Designing a minibinder against a Rhizopus cyclin N-terminal domain-containing protein

The surface that this binder covers is a patch of helices and loops, where charged side chains lie among leucines and tyrosines. It belongs to a cyclin N-terminal domain-containing protein from Rhizopus, and the sequence shown may be just one domain of it. Every verdict on binding here is computed from a predicted structure, and neither structures nor outcomes are measured.

Target sequence: MSISNQGNPNKIKRDSVLAYITVTVDTLLPCSNCKDQQRILPPLNEFVNNFIEKSKLPIPILLITLLYLTRLKTKLPSTAKGAYDTPYRLFLASVLTSSKYLSDLNSLTSIRVCEMIQRQYSVREINSMERSFLSLLSYDLRVTADQLQELNKSL

Starting binder: MRSDVEELIEAARRLIRLAREAGKPRAEAFFRELLKRFEALPPDASPEEIEEAFEDAWDEQENPAGRFPGAQEIYQEIYRRYLRRR

Predicted starting complex, target first:
């Protein structure tokens, strides 16, 4: 007996949201100097997928992550530039911020993030990423059900 | 006439109350650490000293402060008035 050709709807949705997150962090800021790569990082898509696999973040946190990245896009000056690893920094800061929005005791922490990425960034670096991300958003963190519904429909 | 530090202390106390009422113990722990560090500031603390106190509290306790409903507006006001850094 063959199994249905339909994939798991939650897995398909999850993969779609992850793809949007990956493209968004990769394209938010042009890189001004990609030659100066002092840190060896895996390809961005592998970095994102491996982190999400380890962290087991549910779809609502991923949707909030994408929402915050979309907000950041509207707040950045058109002249803003990033470094070669800015996409990785934006990804980590945004998922950490989103996890903390929905949870108190069970959220991600900088220490757990550091462990999940095999210490490719230090805890202090992750804290610094988070502070910078929040500053760029002007701490505009409120999320409504309507905002999430609208985002979800546009995917 | 409240100084900037006195306003920060009062804001931290309000955040502690909000966190307790919301049943958010990690948030309450952060706001108590923040209160402790604000109370140690001189009354005429510079913006840099205030930002450092905030960052030190962040490194000591995981910061949830701007991340739950009801507290975001207070946290945004603290940011706008006192934490305008790069």
């Amino acid at each position: 007996m063959s199994i249905s050709n339909q994939g798991n709807p939650n897995k398909i949705k999850r993969d779609s949201v992850l793809a949007y997150i990956t493209v968004t962090v990769d394209t938010l800021l042009p890189c001004s100097n990609c030659k100066d790569q002092q840190r060896i990082l895996p390809p961005l898509n592998e970095f994102v997928n491996n982190f999400i696999e380890k962290s087991k973040l549910p779809i609502p946190i991923l949707l909030i992550t994408l929402l915050y990245l979309t907000r950041l896009k509207t707040k950045l000056p058109s002249t803003a530039k990033g470094a070669y690893d800015t996409p990785y920094r934006l990804f980590l800061a945004s998922v950490l911020t989103s996890s903390k929005y929905l949870s108190d005791l069970n959220s991600l922490t900088s220490i757990r993030v550091c462990e999940m990425i095999q210490r490719q960034y230090s805890v202090r670096e992750i804290n610094s990423m988070e502070r910078s991300f929040l500053s760029l958003l002007s701490y505009d963190l409120r999320v409504t059900a309507d905002q999430l519904q609208e985002l979800n429909k546009s995917l | 006439m409240r100084s900037d530090v006195e306003e920060l202390i009062e804001a931290a106390r309000r955040l502690i109350r909000l966190a307790r009422e919301a049943g958010k113990p990690r948030a309450e722990a952060f706001f108590r650490e923040l209160l402790k560090r604000f109370e140690a500031l001189p009354p005429d603390a510079s913006p840099e000293e205030i930002e450092e106190a905030f960052e030190d509290a962040w490194d000591e306790q995981e910061n949830p402060a701007g991340r739950f409903p009801g507290a975001q507006e207070i946290y945004q006001e603290i940011y706008r008035r006192y934490l305008r850094r790069r």

The binder has 86 residues, so any residue numbered higher belongs to the target. Each step makes one or more replacements in the current lead, the best design up to that point.

Problem. Binder Pro25, in helix 2, rests against target Leu105. Binder Tyr79, in helix 4, hydrogen bonds to the Ser135 backbone and lies against Ser135, Ser138 and Tyr139. What does P25R/Y79L do?

Solution. The pair is predicted to be neutral and is not kept. Arg25 still touches Leu105, and its backbone bonds to Asp104, while Leu79 retains only Tyr139. A gain at one site may offset a loss at the other.

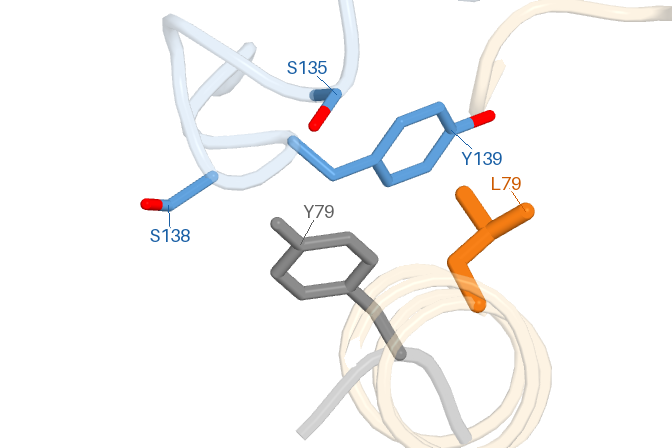
Y79L beside Ser135, Ser138 and Tyr139, with the old side chain gray, the new one orange and target residues blue. Here and below, any dashes link polar atoms that lie close in one sampled model; the text counts only contacts that most of the models share.

Problem. Binder Arg67, in a loop, touches Tyr101 and Leu141 and forms a salt bridge with Glu130, close to the positive Lys100. Gln72 in helix 4 meets Asp140, Leu141 and Arg142, bonding to the Arg142 backbone. How does R67H/Q72L fare?

Solution. Predicted affinity rises, and this becomes the current lead. His67 sits against Lys100 and Tyr101, and Leu72 against Leu141 and Arg142. Less charge repulsion or more nonpolar packing could outweigh the lost polar bonds, but the two replacements cannot be judged separately.

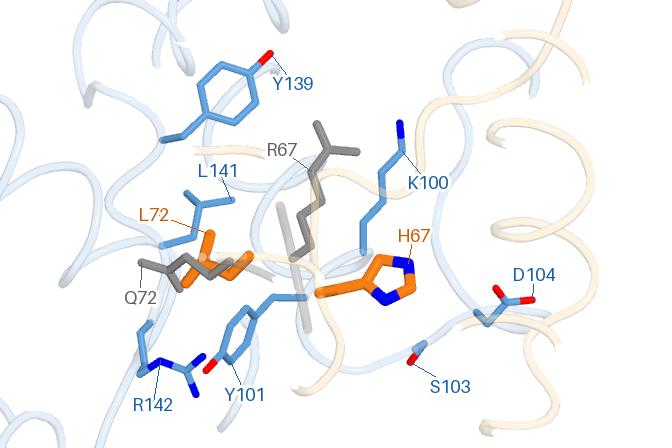
R67H/Q72L among target Lys100, Tyr101, Leu141 and Arg142.

Problem. Binder Glu55, in helix 3, leans on Arg131. Loop residue Glu62 pairs with Lys100, touches Thr109 and hydrogen bonds to Ser110, near the negative Glu130. What follows from E55W/E62Q?

Solution. This step is expected to hurt and is dropped. Trp55 still meets Arg131, but Gln62 touches only Ile111, and binder Asp59 loses its salt bridge to Arg124. Giving up the polar bonds of Glu62 is a plausible cause.

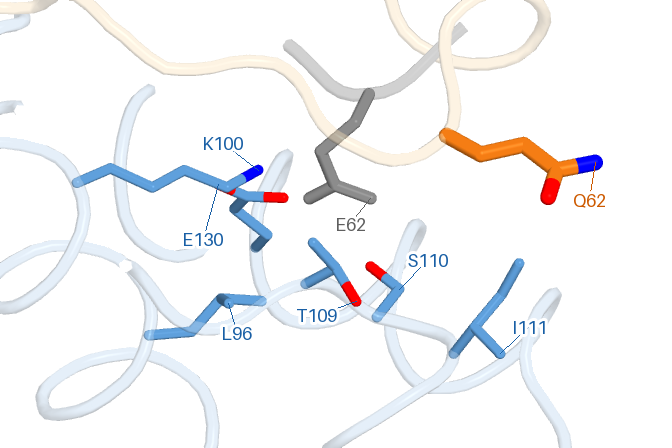
E62Q with target Lys100, Thr109, Ser110 and Ile111.

Problem. Binder Phe54, in helix 3, grazes Tyr139, while Glu73, in helix 4, forms a salt bridge with Arg142. What is the effect of F54S/E73K?

Solution. It is predicted to impair binding, so the lead stands. Neither new residue holds a lasting target contact, and the backbones of binder Arg26 and Ala27 release Asp104. Putting a positive charge near Arg142 probably contributes, though removing the ring at 54 may matter too.

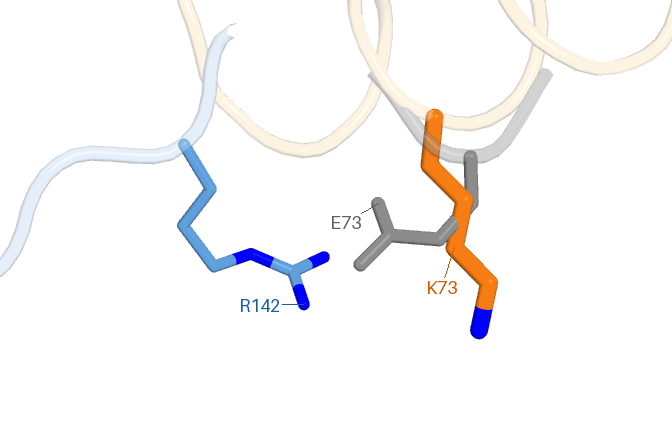
E73K near target Arg142.

Problem. Binder Asp59, in helix 3, bridges Arg124 and Arg131 and hydrogen bonds to Asn127. Loop residue Ala65 brushes Thr97, Lys100 and Leu141. What happens with D59S/A65F?

Solution. Predicted affinity falls, and the pair is discarded. The binder shifts on the target, bringing Ser59 against Ile111 with a backbone hydrogen bond and losing contacts at Asp104 and Leu105. Phe65 finds no stable partner. Either the missing charge or the added bulk could drive the shift.

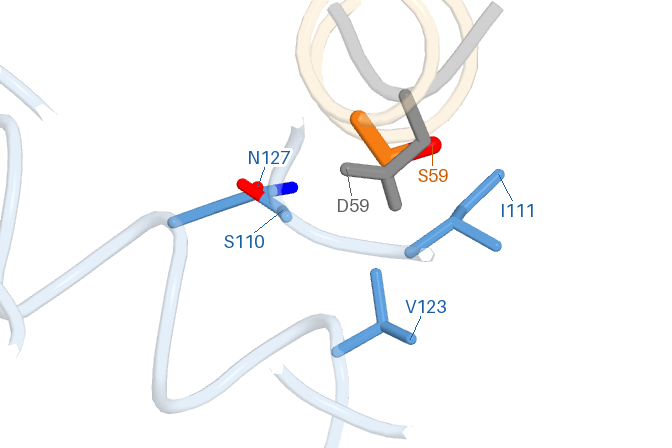
D59S near target Ser110, Ile111 and Asn127, with the old binder laid onto the new pose.

Problem. Binder Lys24, in a loop, lies against Asp104, and Ala65 still only skims Thr97, Lys100 and Leu141. How does K24R/A65V compare?

Solution. Predicted affinity holds about level, and the lead is unchanged. Arg24 adds a hydrogen bond to the Ser103 backbone, and Val65 reaches Leu134, Tyr139 and Leu141. These extra contacts bring no clear computed advantage.

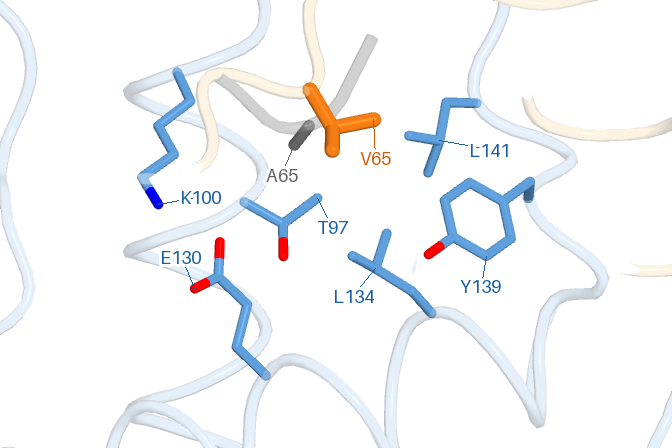
A65V with target Leu134, Tyr139 and Leu141.

Problem. Binder Arg26, in helix 2, lies along Asp104 and Leu105 and bonds to their backbones. Glu62 engages Lys100, Thr109 and Ser110. What does R26Q/E62P do?

Solution. The pair is disfavored by the calculation and set aside. Gln26 touches only Leu105, and Pro62 only Ile111. Both sites lose their polar bonds, which likely explains the result, and proline may also constrain the loop.

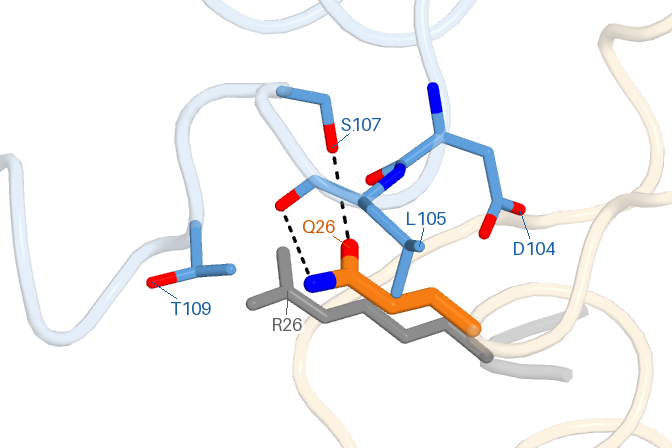
R26Q beside target Asp104, Leu105 and Ser107.

Problem. Binder His67 rests against Lys100 and Tyr101. What comes of the larger ring in H67Y?

Solution. It is predicted to improve binding and joins the lead. Tyr67 keeps those partners, reaches Thr97, Leu134 and Leu141, and hydrogen bonds to Glu130. It seems to fill this partly nonpolar site better, enough to outweigh the Asp104 contacts that binder Lys24 and Arg26 lose.

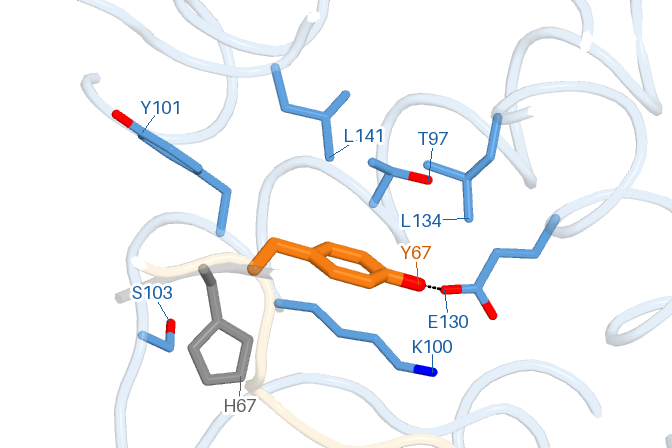
H67Y among target Thr97, Lys100, Tyr101, Glu130, Leu134 and Leu141.

Problem. The neighboring binder loop residue, Phe68, has no consistent contact with the target. What should we expect from F68I?

Solution. Predicted affinity falls sharply, so Phe68 stays. Ile68 does not engage the target either, but Tyr67 loses Thr97, Lys100 and its bond to Glu130, even as binder Lys24 and Arg26 gain contacts. In this version of the loop, phenylalanine may help position its neighbor.

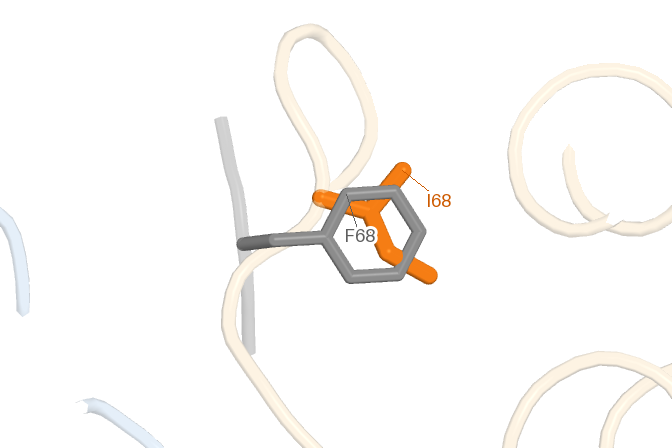
F68I, with no target residue close enough to be drawn.

Problem. Binder Ala65 now lightly touches Lys100, Ser103, Asp104 and Ser107. How does A65V fare alone?

Solution. It is predicted to be deleterious and is not kept. Val65 only grazes Asp104 and Ser107, without the nonpolar partners it finds in K24R/A65V. Perhaps Tyr67 now occupies that space.

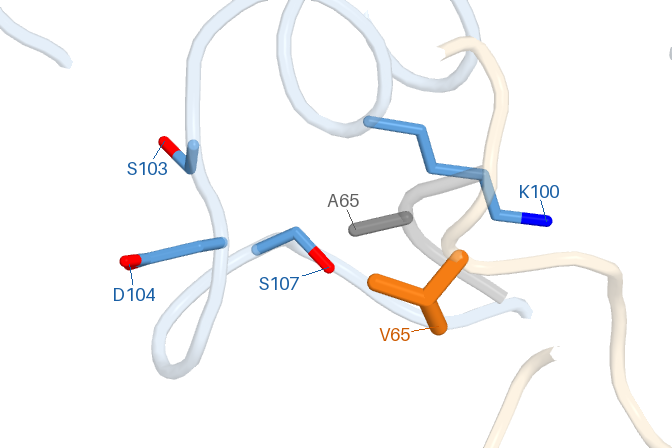
A65V near target Lys100, Ser103, Asp104 and Ser107.

Problem. Binder Tyr67 contacts Thr97, Lys100, Tyr101, Leu134 and Leu141 and bonds to Glu130. What is the effect of Y67I?

Solution. The replacement is expected to hurt, and tyrosine remains. Ile67 holds only Lys100 and Leu141, although binder Lys24 and Arg26 recover contacts with Asp104. A short, branched side chain apparently cannot match the reach of the ring and its hydroxyl.

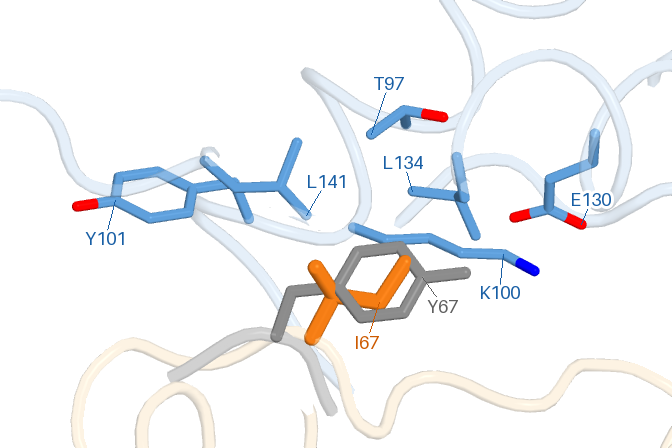
Y67I with target Lys100, Tyr101, Glu130 and Leu141.

Problem. In the same binder loop, Asn63 brushes Lys100, Phe68 has no firm target partner, and Pro69 leans on Arg142. What follows from N63P/F68L/P69V?

Solution. The calculation disfavors the trio, leaving the lead as it is. The Pro63 backbone bonds to Lys100, but neither Leu68 nor Val69 settles against the target. Tyr67 loses Leu134, and Glu73 loses its salt bridge to Arg142. Relocating a proline may reshape the loop, though no single replacement can be blamed.

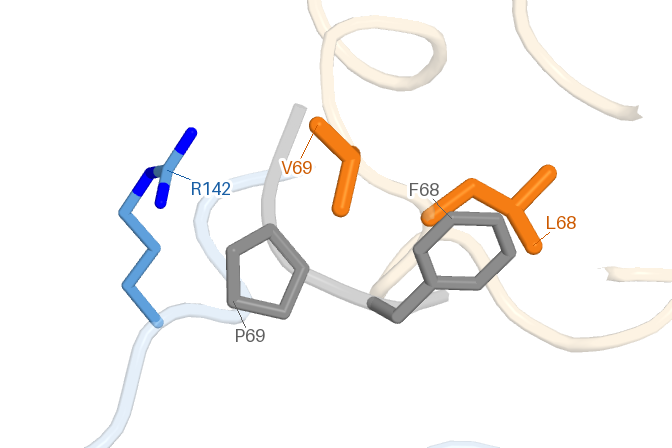
F68L/P69V near target Arg142.

Problem. Binder Asn63 makes only glancing contact with Lys100, and Tyr75, in helix 4, lies against target Tyr139. What does N63G/Y75I do?

Solution. This step is predicted to be beneficial, and both replacements carry forward. Gly63 and Ile75 have much the same contacts as their predecessors. Elsewhere, binder Lys24 and Arg26 regain contacts with Asp104, while Tyr67 gives up Thr97 and Leu134. Glycine may let the loop relax, but the contacts offer no clear explanation.

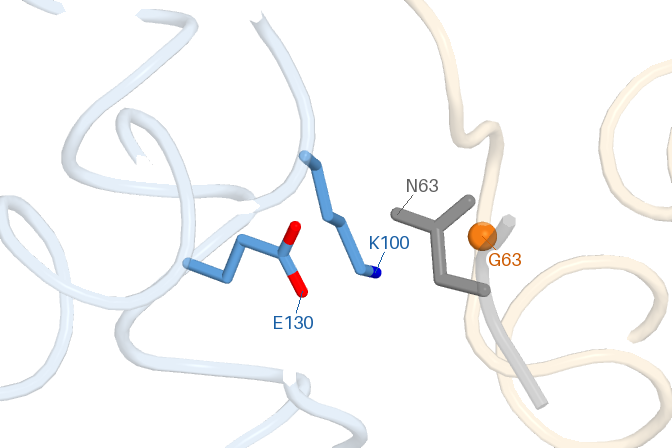
N63G beside target Lys100 and Glu130.

Problem. Binder Gly63 skims Lys100. Tyr67 shares a backbone hydrogen bond with Lys100 and nestles against it, Tyr101 and Leu141. How does G63Q/Y67E compare?

Solution. It is predicted to impair binding severely and is dropped. Gln63 bonds to Glu130, but Glu67 scarcely reaches Lys100 and Ser103, and binder Lys24 and Pro25 lose their packing. Trading an aromatic ring for a charge at a partly nonpolar site is the likely cost, although Gln63 may share in it.

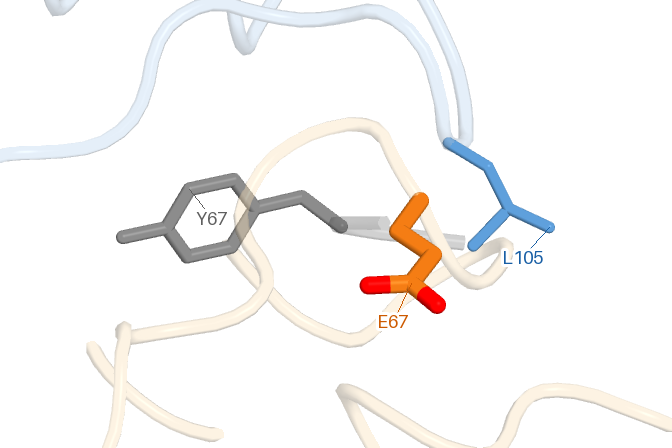
Y67E with target Leu105, the old binder laid onto the new pose.

Problem. Binder Arg26 touches Asp104 and Leu105 and hydrogen bonds to Asp104 and Ser107, near the like charge of Lys100. Glu55 rests on Arg131. What happens with R26E/E55F?

Solution. The pair is strongly disfavored by the calculation, so the lead holds. Phe55 still meets Arg131, but Glu26 merely brushes Ser107, and binder Ala27 loses its backbone bond to Asp104. Glutamate probably suits this loop poorly, since it repels aspartate and cannot donate hydrogen bonds as arginine does. Losing the acid beside Arg131 may add to the cost.

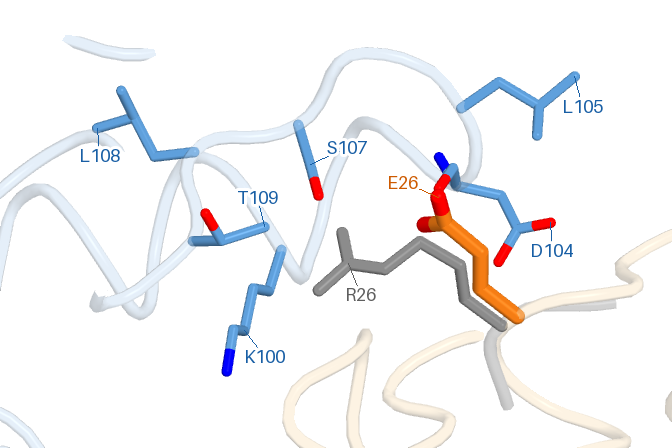
R26E near target Lys100, Asp104, Leu105 and Ser107.

Problem. Binder Phe68 still lacks a lasting target contact, in a lead that now carries Gly63 and Ile75. What does F68I do here?

Solution. This time it is predicted to be neutral, and it is not adopted. Ile68 remains unengaged, Arg26 gains bonds to the Leu105 and Ser107 backbones, and Tyr67 loses its packing against Lys100. The need for phenylalanine seems to depend on the surrounding sequence.

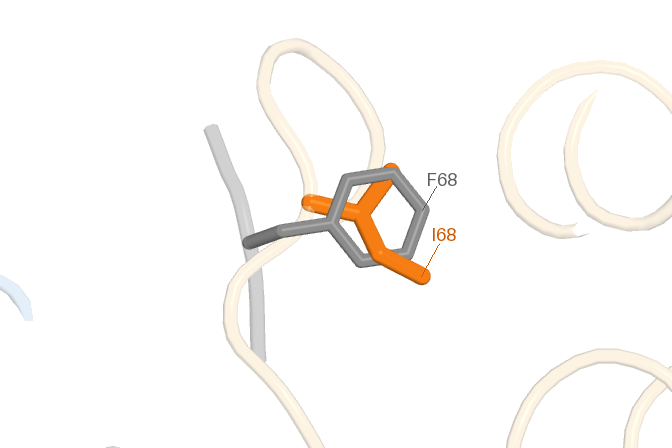
F68I, with no target residue near enough to show.

Problem. Binder Pro25 sits against Leu105. What is the effect of P25R on its own?

Solution. Predicted affinity falls, and proline stays. Arg25 again keeps Leu105 and bonds through its backbone to Asp104, so the contacts do not explain the decline. Proline may help shape the start of helix 2, though the neutral P25R/Y79L step suggests that any such benefit depends on context.

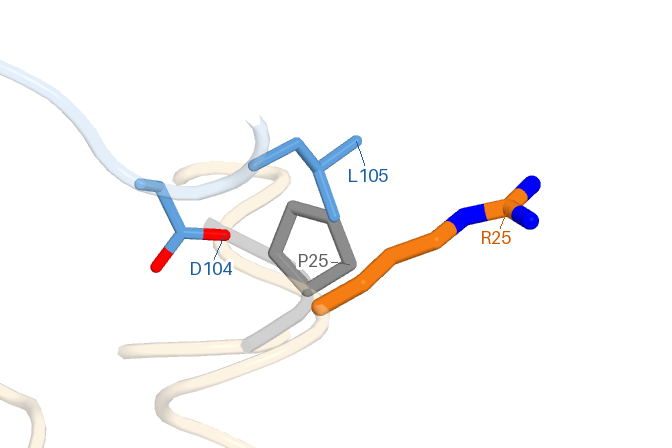
P25R beside target Asp104 and Leu105.

Problem. Binder Phe54 grazes Tyr139, while Gln61 in the loop and Ile78 in helix 4 have no regular target partners. How does F54Y/Q61K/I78L fare?

Solution. The combination is expected to help and becomes the current lead. Tyr54 hydrogen bonds to Tyr139, while Lys61 and Leu78 make no sustained target contact. Glu62 regains its salt bridge with Lys100, and Arg26 bonds to the Leu105 backbone. The new hydroxyl is a plausible contributor, but the other replacements could act indirectly.

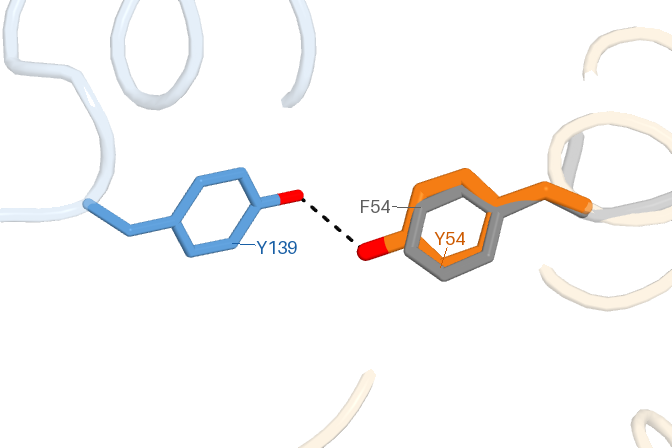
F54Y with target Tyr139.

The best design overall carries F54Y/Q61K/N63G/R67Y/Q72L/Y75I/I78L. It is predicted to bind far better than the starting design, and its interface is modelled with confidence.

Final binder: MRSDVEELIEAARRLIRLAREAGKPRAEAFFRELLKRFEALPPDASPEEIEEAYEDAWDEKEGPAGYFPGALEIIQELYRRYLRRR

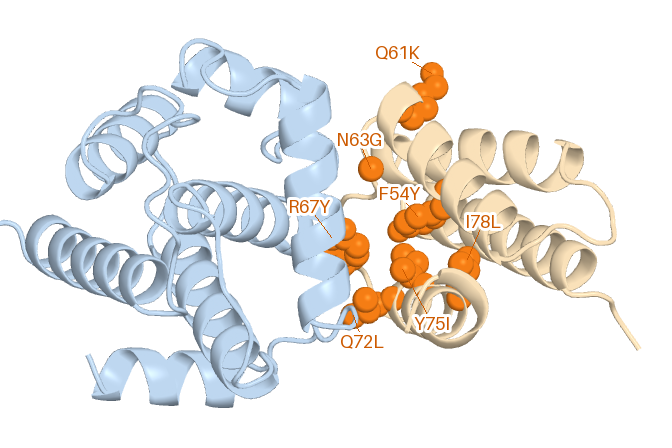
The whole final complex, with the target pale blue, the binder pale orange and side chains that differ from the start as orange spheres.

The predictions favor a binder with tyrosine at 67, set against target Lys100, Tyr101 and Leu141. This is the best-isolated preference, since tyrosine outranks both histidine and isoleucine in single replacements. Around it they favor Pro25 and Arg26 at the target's Asp104 loop, and acids facing the target's positive charges: Asp59 at Arg124 and Arg131, Glu62 at Lys100, and Glu73 at Arg142. The evidence for these charged residues comes from combined replacements.

Aromatic and nonpolar side chains complete the modelled interface. Binder Trp58, never varied, lies against Glu130, Arg131 and Leu134. Pro69 and Leu72 meet Arg142, while Tyr54, Ile75 and Tyr79 gather with the polar Gln76 around target Tyr139. The calculations disfavor designs that remove or reverse the paired charges, put an acid at 26 or 67, or shift the loop's proline. Extra bulk at 65 and a smaller side chain at 68 are predicted to be neutral at best, and their effects vary with the rest of the binder.